Refining a minibinder against LrpC

The starting design was a 71-residue minibinder modelled against the bacterial HTH-type transcriptional regulator LrpC. Its second strand paired with an LrpC strand, while its first helix lay across that strand and a neighboring target helix.

Target sequence: MKLDDLDIAILKELKSNSKLTFKEIGEKLHLTGQAVGNRVNKLIENNIIENFTININKNYLGLKNTSYIRIYMKDNSHDKILNLINKHDEIVEAYKTGSDCCYVLKIENESNESLTSLLDEILPFANYQISMVLDRIK

Starting design: GRSFRIRRSDKPALLDLALDIYDDYGVYIDLRFEPDADGDDDYVIVEVIIRNRPSEEAEDRIYSFLRRRNR

Co-folded model of the target and the binder:
Amino acid sequence: MKLDDLDIAILKELKSNSKLTFKEIGEKLHLTGQAVGNRVNKLIENNIIENFTININKNYLGLKNTSYIRIYMKDNSHDKILNLINKHDEIVEAYKTGSDCCYVLKIENESNESLTSLLDEILPFANYQISMVLDRIK
Amino acid sequence: GRSFRIRRSDKPALLDLALDIYDDYGVYIDLRFEPDADGDDDYVIVEVIIRNRPSEEAEDRIYSFLRRRNR
Repeated sequence: MKLDDLDIAILKELKSNSKLTFKEIGEKLHLTGQAVGNRVNKLIENNIIENFTININKNYLGLKNTSYIRIYMKDNSHDKILNLINKHDEIVEAYKTGSDCCYVLKIENESNESLTSLLDEILPFANYQISMVLDRIK
Repeated sequence: GRSFRIRRSDKPALLDLALDIYDDYGVYIDLRFEPDADGDDDYVIVEVIIRNRPSEEAEDRIYSFLRRRNR
């Protein structure tokens, strides 16, 4: 599917505030609400809009800490790291990277005790570097 | 950087200290962990990585903590 300028504009409006009605978006873009809705349905059908979700203030869930973990594999235990990533909901993002580190994880946790307990599972087969998030800029 | 051999159980307090050092001095500390060279699961090798301008006070606090626990 090719995106036109109106599709991109609809995506930008929904990304900034997904509670906008199709009519409200249409008023901004000089389209009817039905025309916006038809485009949105095609964007969903083609998996261009993957899902609708919310951002949560994680402090209210007790998840006060965020850390980025660089993982440097010492052996070929890739199955173990992938199983650990799938097992732990505290790992909210995980990437295989093409640099000297094999994996980068984003971990949201309640305490440094829970973080280090999780990372102890990695230590037998990998080195890791913890960068604690000190402040969110964006 | 300088490496230290500390008990695995000291890791949470070290992370807490790194946060306190940021709060007190604005010094950014990353911590790199490796398994013990002799394979003793009770121990870990740690290196301190200072990402911005170091301070004498901040370095004294983090290295004093580690030196006292170096096994």

All structures and outcomes were computed rather than measured, with each mutation's effect inferred from a prediction of the interface. Below, mutated residues belong to the binder and their contact partners to LrpC.

The first trial put tyrosine in place of Arg32, a strand residue resting on the target's Gln129. The calculation showed no clear preference. Tyrosine kept that contact, suggesting that the positive charge was dispensable, although the binder's Arg8 lost its salt bridge to Asp120. The starting sequence remained the working design.

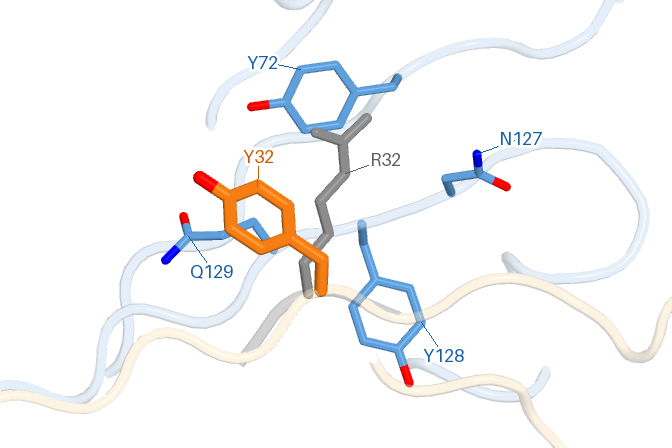
Tyrosine in place of Arg32 near LrpC Gln129, with the old side chain gray, the new one orange and target residues blue. Only one of the repeated predictions is pictured each time, with dashes for its possible hydrogen bonds; the description keeps to bonds found in a majority of the models.

Next came alanine in place of Asp30, which hydrogen-bonded to Gln129 and Ser131, and phenylalanine in place of Val44, which touched Leu123. The pair was strongly disfavored and yielded no reliable pose. Lost hydrogen bonds or crowding by the ring could have been responsible.

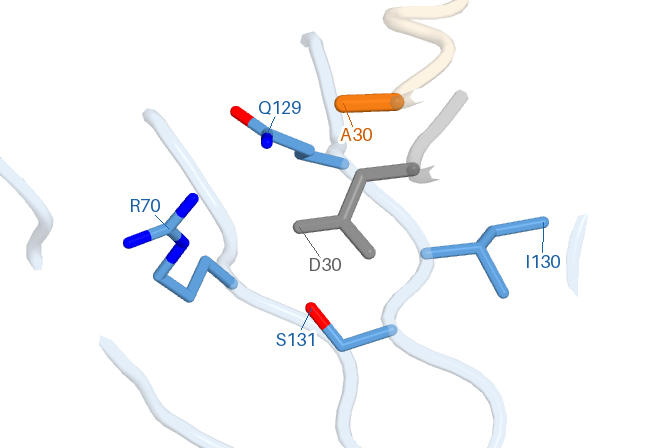
Alanine in place of Asp30 near LrpC Gln129 and Ser131.

The third trial introduced tyrosine in place of Lys11, histidine in place of Leu15, phenylalanine in place of Tyr22 and leucine in place of Phe33. Lys11 had formed a salt bridge with Asp120, Leu15 had nestled among Asn112, Thr116, Ile130 and Met132, Tyr22 had touched Leu134, and Phe33 had covered Tyr128 and Ile130. This variant underperformed badly in silico. Its placement was uncertain, and no single mutation could be blamed.

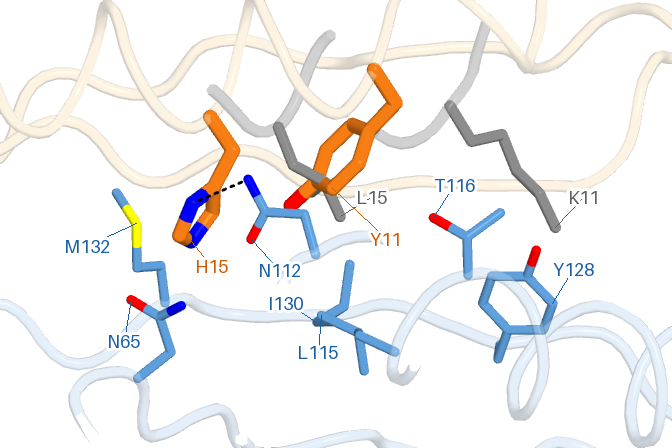
Histidine in place of Leu15 and tyrosine in place of Lys11 near LrpC Thr116, Tyr128 and Ile130.

Asparagine was then tried in place of Asp16, which hydrogen-bonded to Asn112 near the like-charged Glu113. The prediction hardly moved. The amide kept the hydrogen bond and removed the charge pairing, so any repulsion was probably minor. Asp16 stayed.

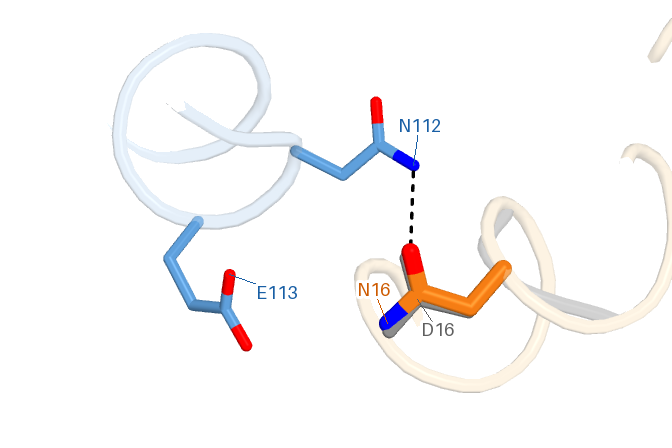
Asparagine in place of Asp16 near LrpC Asn112 and Glu113.

The fifth trial combined valine in place of Leu19, which touched Met132, with three strand mutations along the target's Gln129 to Ser131: asparagine in place of Asp30, isoleucine in place of Leu31 and glutamate in place of Arg32. The calculation disfavored the set and gave no dependable pose. The shorter valine may have lost its reach, but the causes could not be separated.

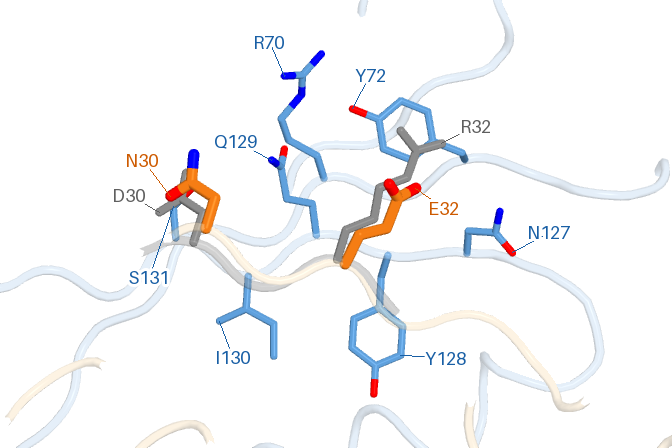
Asparagine in place of Asp30 and glutamate in place of Arg32 near LrpC Gln129 and Ser131.

Glutamine in place of Leu15 altered only the helix residue seated against Ile130 and Met132. It underperformed by a wide margin, and the binder could no longer be placed with confidence. A polar amide was probably ill suited to this hydrophobic patch, as the earlier histidine may have been.

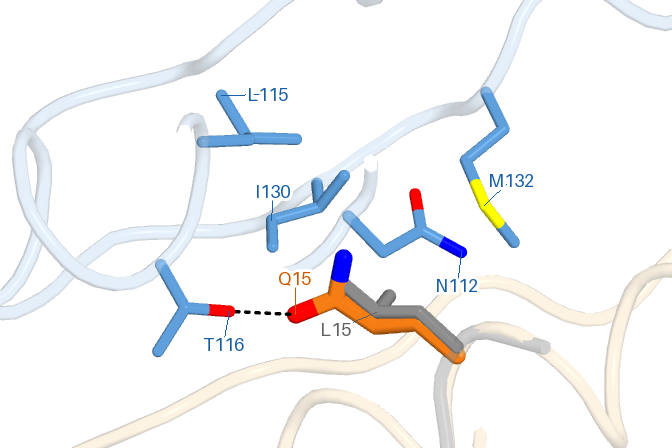
Glutamine in place of Leu15 near LrpC Thr116, Ile130 and Met132.

The seventh trial used phenylalanine in place of Leu15, glutamate in place of Asp16, lysine in place of Ala18 and glycine in place of Arg32. The original residues had respectively packed on Ile130, bonded to Asn112, grazed Met132 and touched Gln129. The combination was disfavored, with no trustworthy pose. Larger helix side chains may have crowded the interface, or glycine may have loosened the strand.

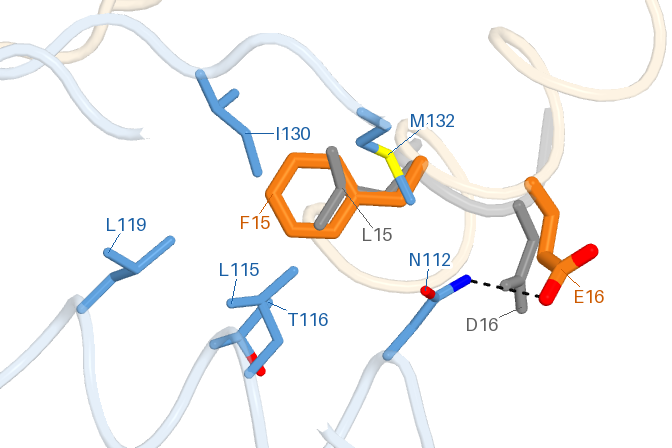
Phenylalanine in place of Leu15 and glutamate in place of Asp16 near LrpC Asn112 and Met132.

Phenylalanine in place of Leu31 was then paired with valine in place of Phe33. These positions made backbone hydrogen bonds to Ile130 and Tyr128, respectively, and the Phe33 ring packed on both. The pair outperformed the starting sequence in silico and became the working design. The backbone bonds survived and Val33 still touched Tyr128, though contacts with Gln129 diminished. The contacts did not explain the gain; valine's preference for strands may have contributed.

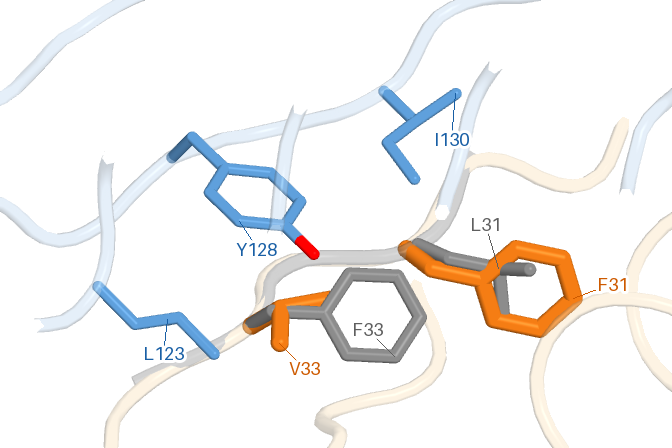
Valine in place of Phe33 and phenylalanine in place of Leu31 near LrpC Tyr128 and Ile130.

The ninth trial placed valine in place of Ala18, which only brushed Met132. The calculation disfavored it. Valine packed on Met132, and the binder's Tyr28 gained hydrogen bonds to the target backbone, but Phe31 lost its backbone bond to Ile130 and Asp30 left Ser131. The added bulk apparently disturbed the strand pairing.

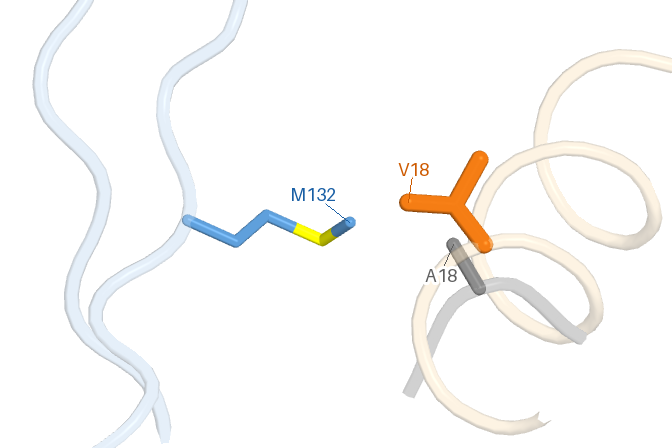
Valine in place of Ala18 beside LrpC Met132.

Phenylalanine was next tested in place of Lys11, whose partners were Thr116, Asp120 and Tyr128. This mutation was favored and joined the working design. The ring packed on Thr116 and Tyr128, while the binder's Phe31 came to rest on Ile130. Nonpolar packing evidently outweighed the lost salt bridge and hydrogen bond.

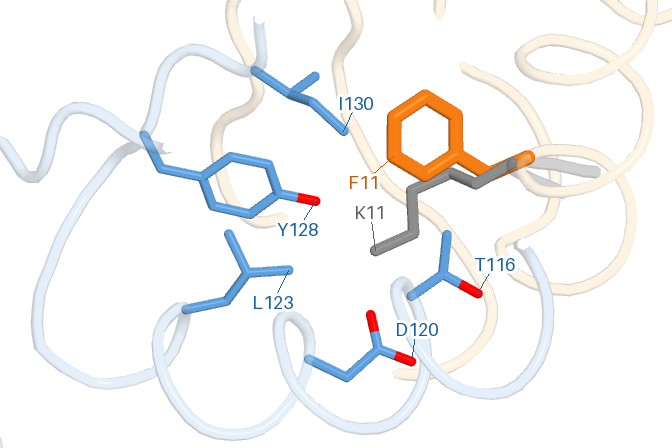
Phenylalanine in place of Lys11 near LrpC Thr116, Asp120 and Tyr128.

Lysine in place of Arg8 changed the other residue that had formed a salt bridge with Asp120. The result was essentially level, and Arg8 was retained. Lysine touched Asp120 without bridging to it, again suggesting that this charge interaction contributed little.

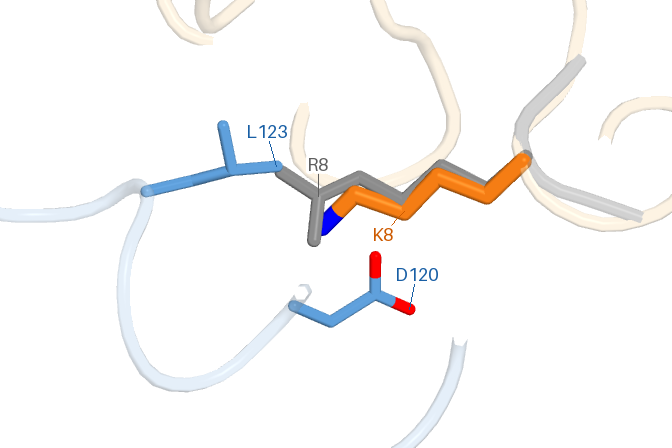
Lysine in place of Arg8 near LrpC Asp120 and Leu123.

The twelfth trial joined glutamate in place of Asp16, the partner of Asn112, with leucine in place of Ala18, at the edge of Met132. In silico, the variant underperformed severely and had no convincing pose. Crowding at position 18 would fit the valine and lysine results, although glutamate could also have contributed.

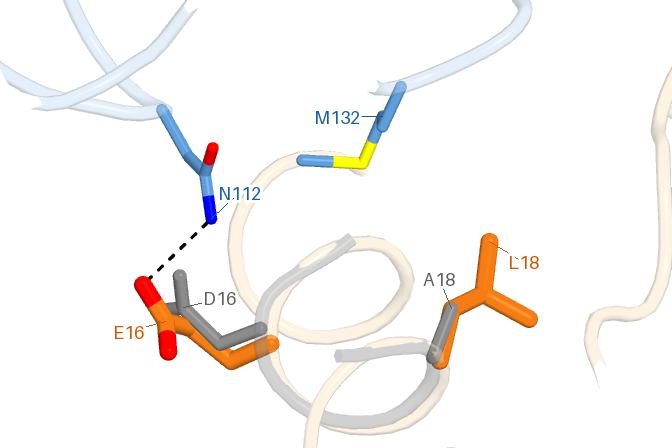
Glutamate in place of Asp16 and leucine in place of Ala18 near LrpC Asn112 and Met132.

The next set comprised glycine in place of Pro35, phenylalanine in place of Tyr43, leucine in place of Ile49 and valine in place of Leu66. Pro35 had touched Leu123 and Ile49 had touched Gln129, while the other two made no lasting target contact. The calculation favored the set, and all four entered the working design. Gly35 and Leu49 only skimmed the target, and the binder's Phe11 shifted from Tyr128 to Ile130. A subtle adjustment of the fold was plausible, but no single mutation could be credited.

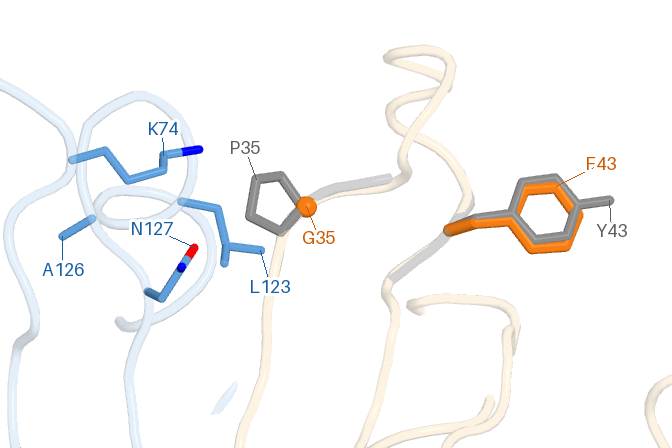
Glycine in place of Pro35 and phenylalanine in place of Tyr43, shown with LrpC Leu123 and Asn127.

Phenylalanine in place of Tyr22, which lay against Leu134, was now tested alone. It was neither favored nor disfavored, and Tyr22 stayed. The ring kept its contact, so the hydroxyl appeared unnecessary.

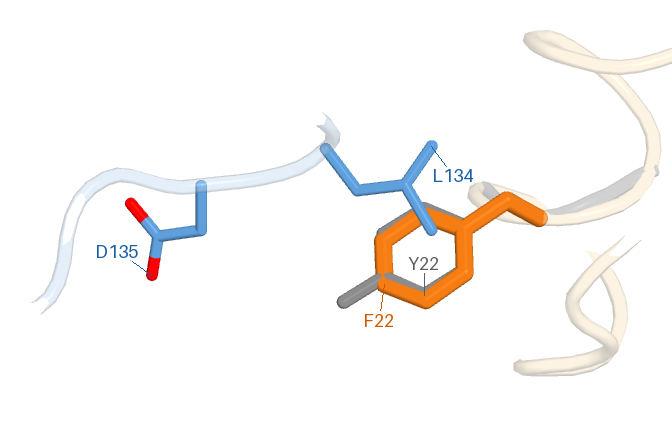
Phenylalanine in place of Tyr22 beside LrpC Leu134.

The fifteenth trial combined glutamine in place of Phe11, which packed on Thr116 and Ile130, with tyrosine in place of Asp30, which bonded to Ser131. The pair underperformed the working design in silico. Glutamine kept Thr116 and hydrogen-bonded to Tyr128 but lost Ile130, while tyrosine left Ser131 for Gln129. Either loss could have mattered.

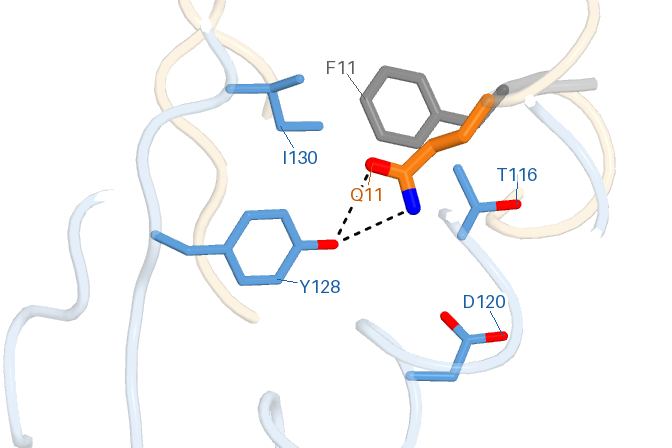
Glutamine in place of Phe11 near LrpC Thr116, Tyr128 and Ile130.

Glutamine was then put in place of Arg32, which by now rested on Tyr72. The calculation rated the two about equally, and Arg32 remained. Glutamine hydrogen-bonded to Gln129 and the Tyr128 backbone, but these bonds brought no evident benefit at this apparently tolerant position.

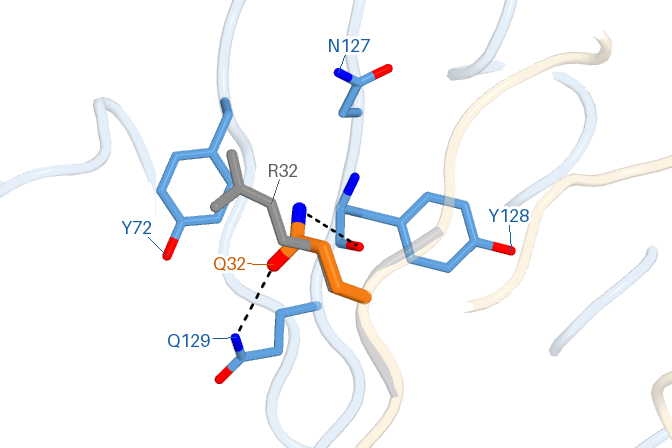
Glutamine in place of Arg32 near LrpC Tyr72, Tyr128 and Gln129.

The best design was therefore that of the thirteenth trial, carrying Phe11, Phe31, Val33, Gly35, Phe43, Leu49 and Val66. It far outperformed the starting design in silico, with a confidently predicted interface.

Final design: GRSFRIRRSDFPALLDLALDIYDDYGVYIDFRVEGDADGDDDFVIVEVLIRNRPSEEAEDRIYSFVRRRNR

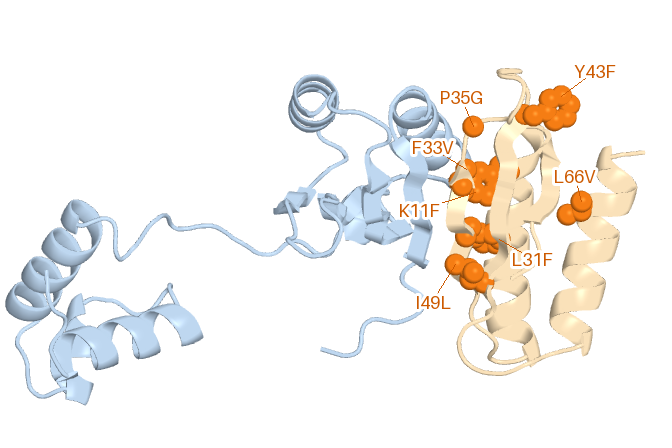
The final complex, with LrpC pale blue, the binder pale orange and side chains that differ from the start as orange spheres.

The predictions favored a binder whose backbone at positions 31 and 33 paired with LrpC's Ile130 and Tyr128, with phenylalanine and valine preferred there as a pair. On the helix, they favored nonpolar packing: phenylalanine at 11 against Thr116 and Ile130, and leucine at 15 against Ile130 and Met132. Leu19 and an aromatic ring at 22 extended that surface to Leu134. Aspartate or asparagine at 16 suited Asn112, and Asp30 held Ser131, though it was never tested alone. Positions 8 and 32 tolerated the single substitutions tried. The calculations argued against a polar residue at 15, anything larger than alanine at 18, and new contacts gained at the expense of strand pairing.